Substitutions in a minibinder against an HNH nuclease domain-containing protein

The target is an HNH nuclease domain-containing protein from Vibrio parahaemolyticus.

Target sequence: MRWEHNKAHSYRLAKNIIKKTGQCRPKNVAAHHIVSWKDIRAAKSRMRLSAFRIDIDSAENGVFLPRWNKHVPHSQMVQAYSHSCIHTSFYYLNVEHLLENTIAQDADREDIVEVLEDIGDDLKMGIFPITRKIRANEIAV

Starting binder sequence: SADQQRAREVVQWVADQIIGVNLTHEQRKRLRGIVAEYLEIARDPKLRDAAFDKLRDQVLALIAEARREQ

Co-folded model of the target and the binder:
Amino acid sequence: MRWEHNKAHSYRLAKNIIKKTGQCRPKNVAAHHIVSWKDIRAAKSRMRLSAFRIDIDSAENGVFLPRWNKHVPHSQMVQAYSHSCIHTSFYYLNVEHLLENTIAQDADREDIVEVLEDIGDDLKMGIFPITRKIRANEIAV
Amino acid sequence: SADQQRAREVVQWVADQIIGVNLTHEQRKRLRGIVAEYLEIARDPKLRDAAFDKLRDQVLALIAEARREQ
């Protein structure tokens, strides 16, 4: 059943994050797939994870984020985006861009795991770009 | 609060600066360290402006470093 698959993916991801960190699930969070298991905009990124034998539900592809905007600022990740607001076209493009740039530099599996870890940490710090702002000096370059 | 809003604006500014910049793993770790230091120091309103000036200079220097390597 598709609804059972949706819950199964989220459940497996959360379980894997907890197992890796040894820490309890924070209150009011969602388990976020850095590379989405279902969104068409993540299709190329999913193929790259598969090519490096990284399971889509592995902890390396996951991070806890505040579930809704009403949970922001979250007491354990004060600057984190809410899971509900990060699914922008720029999010998917920026994730894909980072993976492709890493692969272009003769990446191994550990390099891909590192970039996923960096994306997750940047999301928790609120510094992963999910919008595009064109500055006048960036346009001129 | 006003303090929380300022912190969010600074963090958002950092996120905007790295759009399209190819940062290495080590550079991303340094960037998060720069942001974390700012957030700690900026809790004191008397140090906040100086902390922002330091963060701005460090972020722009890091971005320039990354662009030279690409």

All structures and binding effects here are computed, and only experiments could confirm them.

1. Problem: What does R8D/Q17Y do to the starting binder?

Solution: It brings a large predicted loss. In the binder's first helix, R8 grazes target V72, P73, V78 and Q79, whereas the shorter, acidic D8 brushes only Q79. Position 17 has no stable contact either way. The binder shifts and its V14 leaves target I127, which may explain more than the faint contacts lost at position 8. The starting design remains the incumbent.

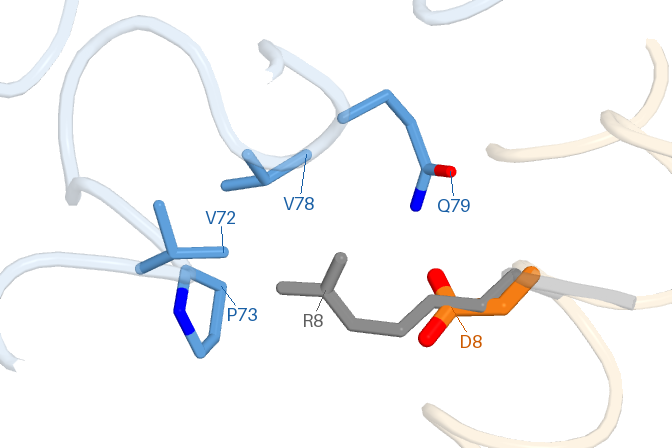
R8D near target V72, P73, V78 and Q79, with the old side chain gray, the new one orange and target residues blue. Only one of the repeated predictions is pictured each time, with dashes for its possible hydrogen bonds; a bond that most other predictions lack is treated as absent in the text.

2. Problem: How does R28A/R32K in the binder's second helix fare?

Solution: The variant ranks far lower and cannot be placed reliably on the target. In the incumbent, R28 lies against target L98 and D118 and forms a salt bridge with D122, while R32 pairs with target D118, D121 and D122. Alanine removes one charge, and lysine offers fewer hydrogen-bond donors than arginine, so this acidic patch is probably less well satisfied.

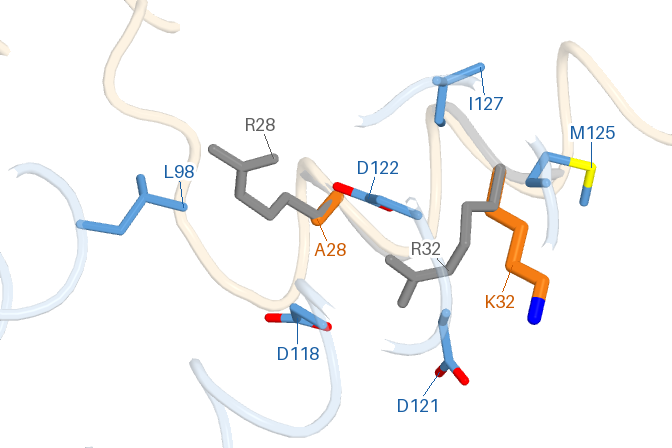
R28A/R32K, overlaid on the earlier pose, with target L98, D118, D121 and D122.

3. Problem: What follows from R8G/A15E in the first helix?

Solution: Binding is predicted to weaken sharply, and no dependable pose emerges. Binder A15 normally rests against target I127, a nonpolar contact that seems ill suited to a larger, charged glutamate. Glycine also removes the light contacts of binder R8 and tends to destabilize helices. Either substitution could be responsible.

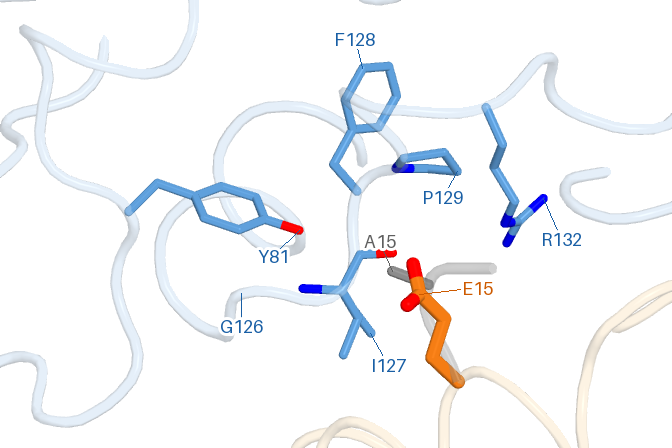
A15E with target G126, I127, F128 and P129.

4. Problem: What is the effect of Q12S/E69Q?

Solution: The modelled interface improves, and this variant becomes the incumbent. Binder Q12 only skims target Y81 and T131, but the shorter S12 hydrogen-bonds to Y81 and touches target I134. Binder R8 also settles against Y81. Position 69, in the third helix, has no lasting contact before or after, so serine is the likelier contributor, though it is not tested alone.

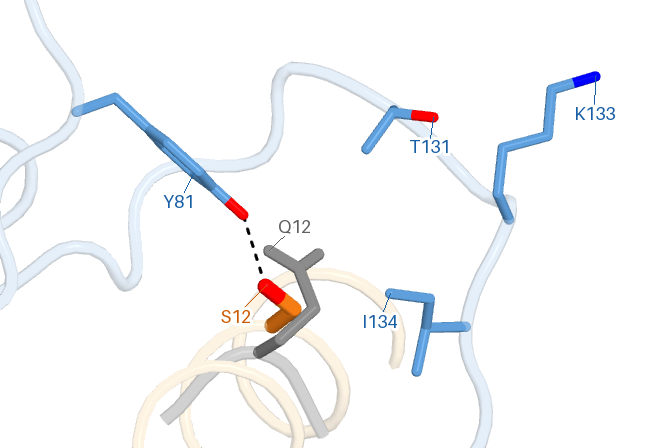
Q12S with target Y81, T131, K133 and I134.

5. Problem: How does R8I/H25S compare with the incumbent?

Solution: It ranks much lower. Binder R8 now lies against target Y81 and hydrogen-bonds to the A80 backbone; isoleucine cannot make that bond and merely grazes target Q79. In the second helix, S25 hydrogen-bonds to target E114 and D118 but lacks histidine's packing against D118. Binder Q4 gains target P73, yet the S12 bond to target Y81 and the V35 contact with target I127 disappear.

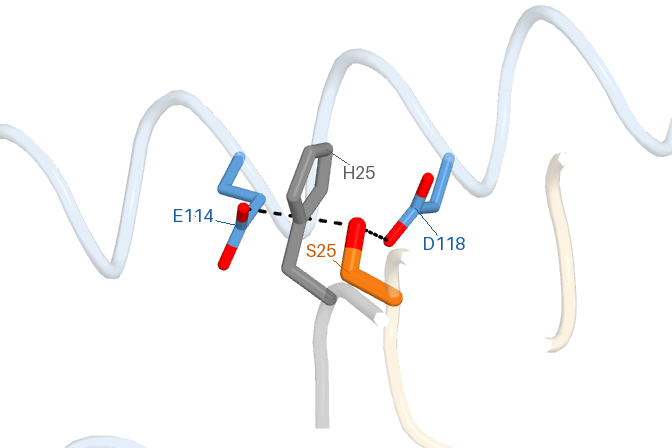
H25S with target E114 and D118.

6. Problem: What happens when R32Y/L39Y puts tyrosines in the second helix?

Solution: The substitutions are predicted to impair binding severely, leaving the binder's position uncertain. Tyrosine lacks the charge with which binder R32 engages target D118, D121 and D122. It is also bulkier than binder L39, which sits against target Q79. Lost salt bridges are a plausible cause, though crowding may contribute.

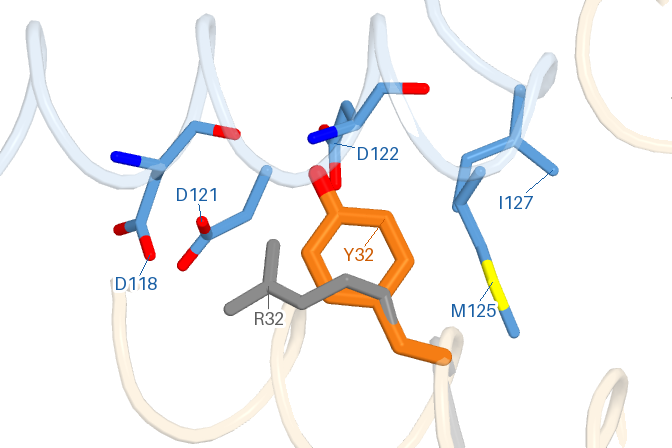
R32Y, overlaid on the earlier pose, with target D118, D121, D122 and M125.

7. Problem: Where does S12V/H25N rank?

Solution: It ranks far lower, with no trustworthy binding arrangement. Valine lacks the hydroxyl that links binder S12 to target Y81. Asparagine can form hydrogen bonds but lacks the ring that binder H25 lays against target E114 and D118. The effects on these two sites cannot be separated.

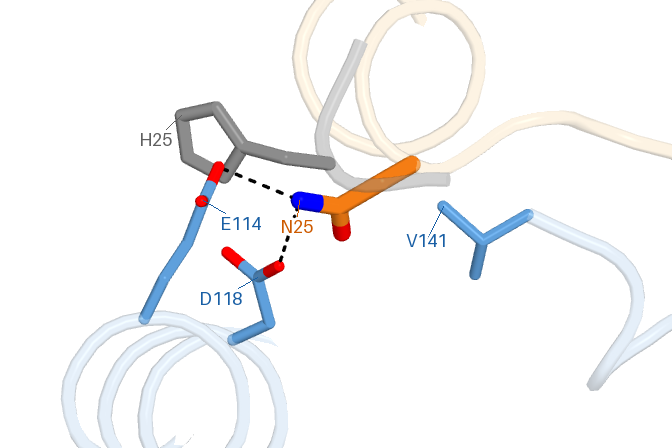
H25N with target E114 and D118.

8. Problem: What does D16A/R43K change?

Solution: The result is a predicted gain, and the variant becomes the incumbent, keeping Q12S/E69Q. In the first helix, D16 touches target R132, whereas A16 nestles against target K133 and I134. Binder R6 also gains a contact with target V141. A helix-favoring, uncharged side chain may suit this stretch better. Position 43 makes no persistent contact either way, although a contribution from it cannot be excluded.

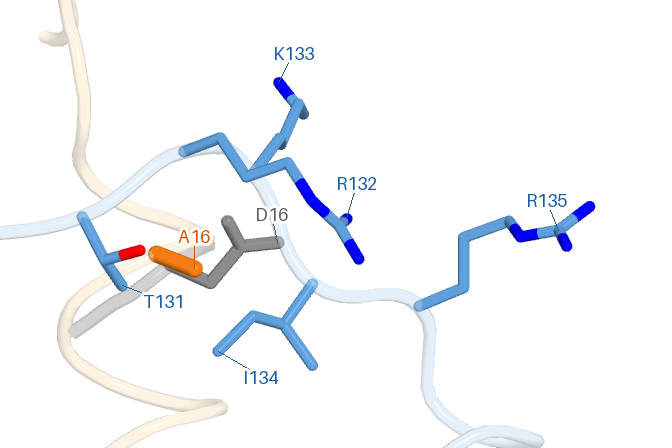
D16A with target R132, K133 and I134.

9. Problem: How does the interface respond to Q4V/V35M?

Solution: The modelled interface deteriorates markedly. Binder V4 meets target P73 more fully than glutamine does, and M35 keeps valine's partners, target M125 and I127. However, the pose moves, and binder R6, V11 and W13 lose target V141, I127 and I139, respectively. The longer methionine may displace the binder, but the local contacts do not establish a cause.

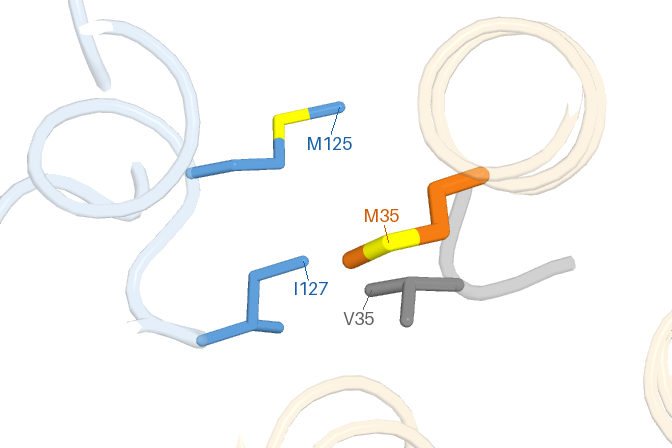
V35M with target M125 and I127.

10. Problem: What comes of R6I/R32N?

Solution: A large loss is predicted. Binder R6 hydrogen-bonds to the target A140 backbone and touches V141, while I6 finds no regular partner. The short, neutral N32 trades arginine's salt bridges for glancing contacts. The binder shifts, gaining contacts from its loop to target R135, N137 and E138, but its V11 loses target G126 and I127, and its W13 loses target I139.

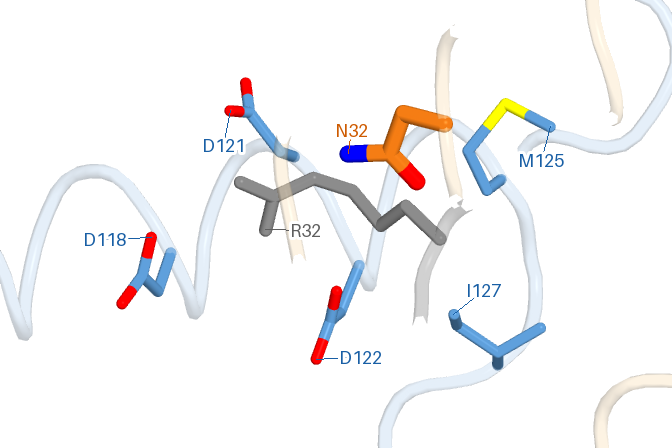
R32N with target D118, D121, D122, M125 and I127.

11. Problem: What difference does E9L/A36I make?

Solution: Predicted binding is essentially unchanged, and the incumbent stays. Binder E9 hydrogen-bonds to the target A140 backbone, whereas L9 leans on target I139. In the second helix, I36 meets target M125 more fully than alanine does. These nonpolar gains may be offset by the missing bond and by binder R6, V11 and A16 losing target V141, I127 and K133, respectively.

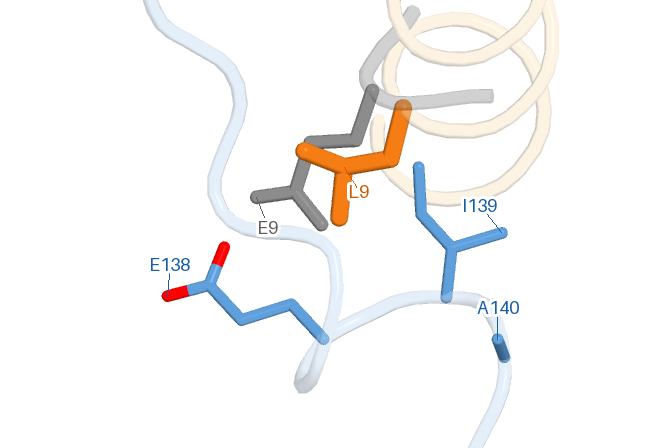
E9L with target E138, I139 and A140.

12. Problem: How does A16N/L31F perform?

Solution: It is predicted to weaken binding considerably. Binder N16 gives up alanine's contacts with target K133 and I134 and only brushes I139. F31, like leucine, touches target I127. Binder R8 gains a bond to the target G126 backbone, but binder R6, W13 and V14 lose target V141, I139 and I127, respectively. Asparagine's polarity or phenylalanine's bulk may unsettle the first helix.

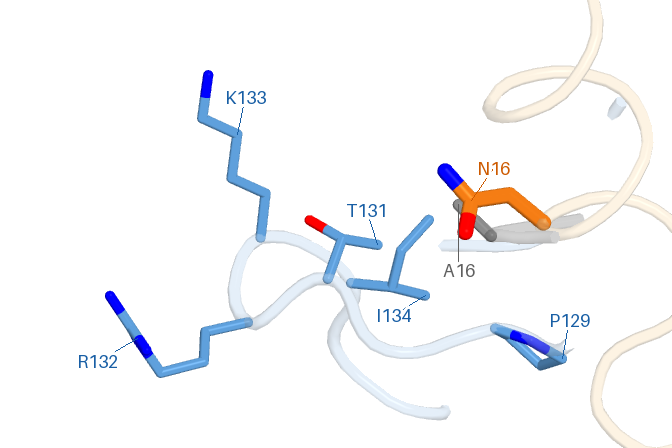
A16N with target R132, K133 and I134.

13. Problem: What does R28G/L39P do in the second helix?

Solution: The variant ranks much lower and has no credible docked pose. Glycine removes the side chain that binder R28 extends to target L98, D118 and D122. Proline replaces the leucine touching target Q79 and cannot donate a backbone hydrogen bond. Both residues disfavor helices, so the binder's fold may suffer too.

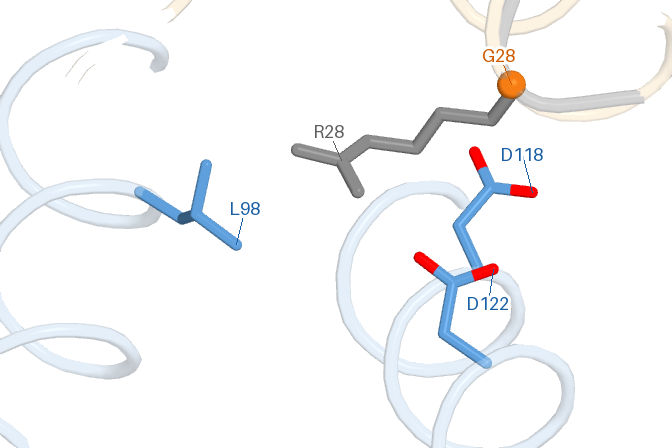
R28G, overlaid on the earlier pose, with target L98, D118 and D122.

14. Problem: What is the outcome of I19F/N22S, in the loop after the first helix?

Solution: This is a predicted loss. Binder I19 contacts target P129, R132 and K133; F19 keeps P129 but exchanges the others for target F90 and N94. Binder N22 hydrogen-bonds to target N101, while the shorter S22 only skims H97 and N101. The new aromatic contacts apparently do not repay what is lost.

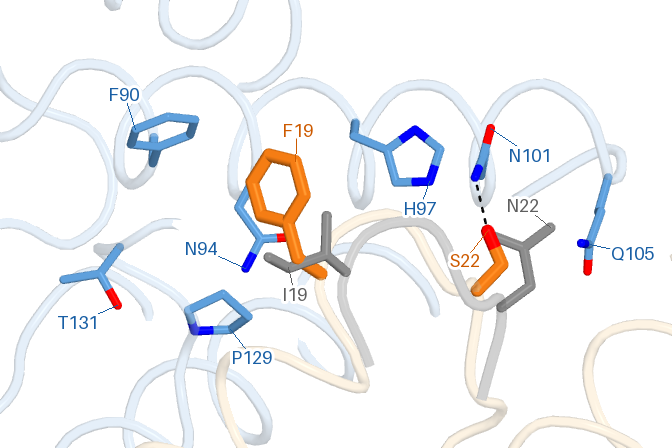
I19F/N22S with target F90, N94, H97, N101 and P129.

15. Problem: How do the leucines of A15L/R28L affect the design?

Solution: They are predicted to impair binding greatly, and the pose is unresolved. Leucine may be too large for the place binder A15 occupies against target I127. At binder position 28 it could in principle touch target L98, but it cannot form arginine's salt bridge with target D122.

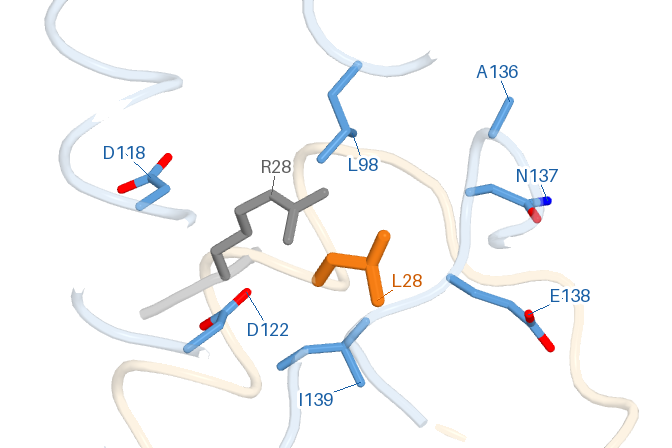
R28L with target L98, D118 and D122.

16. Problem: What results from A15P/R32K?

Solution: The variant ranks far lower, without a reliable placement. Proline probably distorts the first helix where binder A15 meets target I127. Lysine keeps the charge of binder R32 but may not span target D118, D121 and D122 as arginine does. As in variant 2, it accompanies another substitution, so its own cost is unknown.

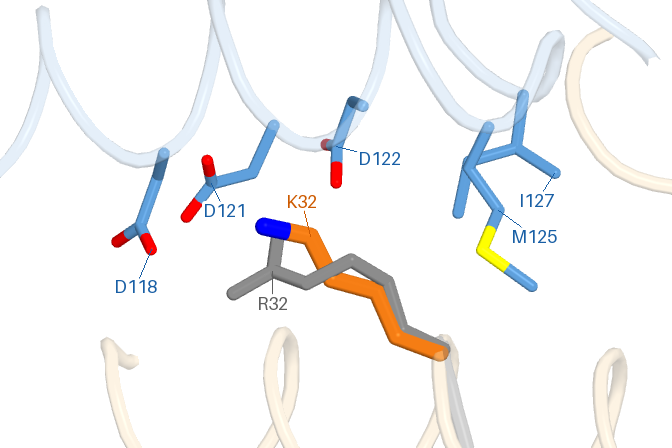
R32K, overlaid on the earlier pose, with target D118, D121 and D122.

17. Problem: How does S12M/V14F alter the fit of the first helix?

Solution: The modelled interface deteriorates substantially. In this incumbent, binder S12 only lightly touches target Y81 and I134, and M12 makes similarly faint contacts with Y81, G126 and T131. Binder V14 rests against target I127, but F14 has no stable partner. Binder V11 also loses target Q79 and G126, and binder A16 loses target K133, suggesting that the larger side chains fit poorly.

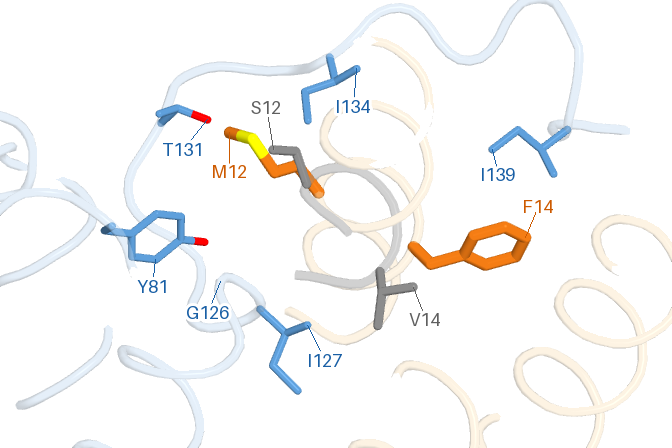
S12M/V14F with target Y81, G126, I127, T131 and I134.

18. Problem: Can tyrosine stand in for arginine in R8Y/R32Y?

Solution: The pair gives a large predicted loss, with no well-defined complex. Binder R8 normally contacts target Y81 and the A80 backbone, while binder R32 forms salt bridges with target D118, D121 and D122. A neutral, rigid ring probably cannot reproduce arginine's flexible reach and charge.

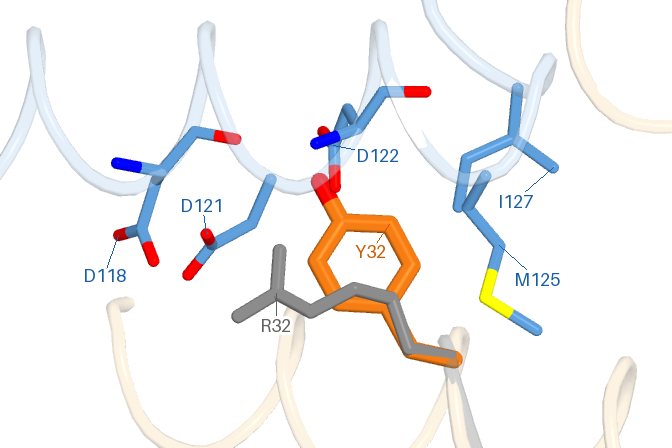
R32Y, overlaid on the earlier pose, with target D118, D121, D122 and M125.

19. Problem: What effect does S12T/A16F have?

Solution: It ranks about level with the incumbent, which is retained. Binder T12 keeps a small hydroxyl side chain and hydrogen-bonds to target Y81, which serine only grazes here. F16 holds alanine's contact with target I134 but not K133. Binder I19 gains target F90, while binder R6 loses target V141. Position 16 therefore appears to tolerate nonpolar bulk, at least alongside T12.

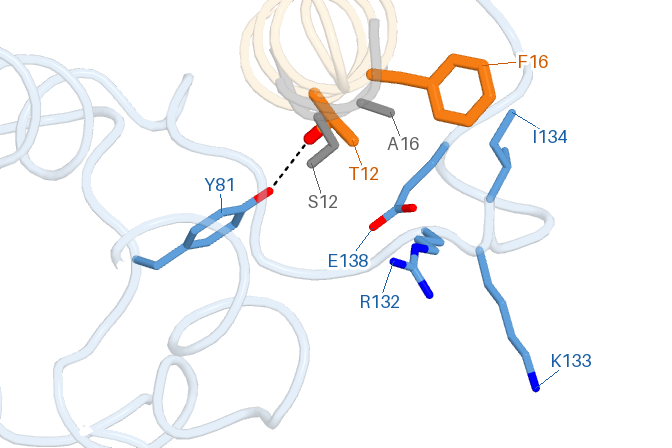
S12T/A16F with target Y81, R132, K133 and I134.

The best design overall is variant 8, which carries Q12S/D16A/R43K/E69Q. It ranks far higher than the starting binder, and its interface is predicted with confidence.

Final binder sequence: SADQQRAREVVSWVAAQIIGVNLTHEQRKRLRGIVAEYLEIAKDPKLRDAAFDKLRDQVLALIAEARRQQ

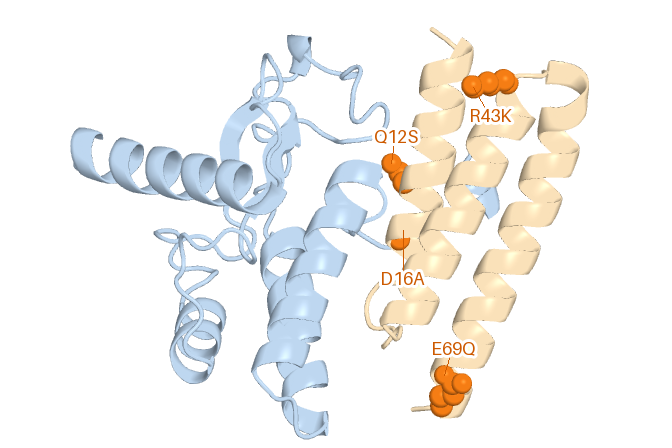
The whole final complex, with the target pale blue, the binder pale orange and side chains that differ from the start as orange spheres.

What does this target want from a binder? Because the substitutions come in pairs, preferences at single positions are inferences. The predictions favor arginines at binder positions 28 and 32, facing the acidic target patch of D118, D121 and D122, with binder H25 beside target E114 and D118. They also favor the aliphatic binder residues V11, V14, A15, L31 and V35 around target I127, and L39 against target Q79.

Along the first helix, the models favor R8 against target A80 and Y81, a small hydroxyl side chain at 12, and a nonpolar residue at 16 against target I134. Binder R6 and W13 hold the target's C-terminal stretch, from I134 to V141. In the binder's loop, I19 sits against target P129 and N22 bonds to target N101.

The predictions argue against replacing binder R8, R28 or R32, enlarging the residues around target I127, or putting glycine or proline into the helices. A new local contact is a poor guide when established contacts elsewhere are lost.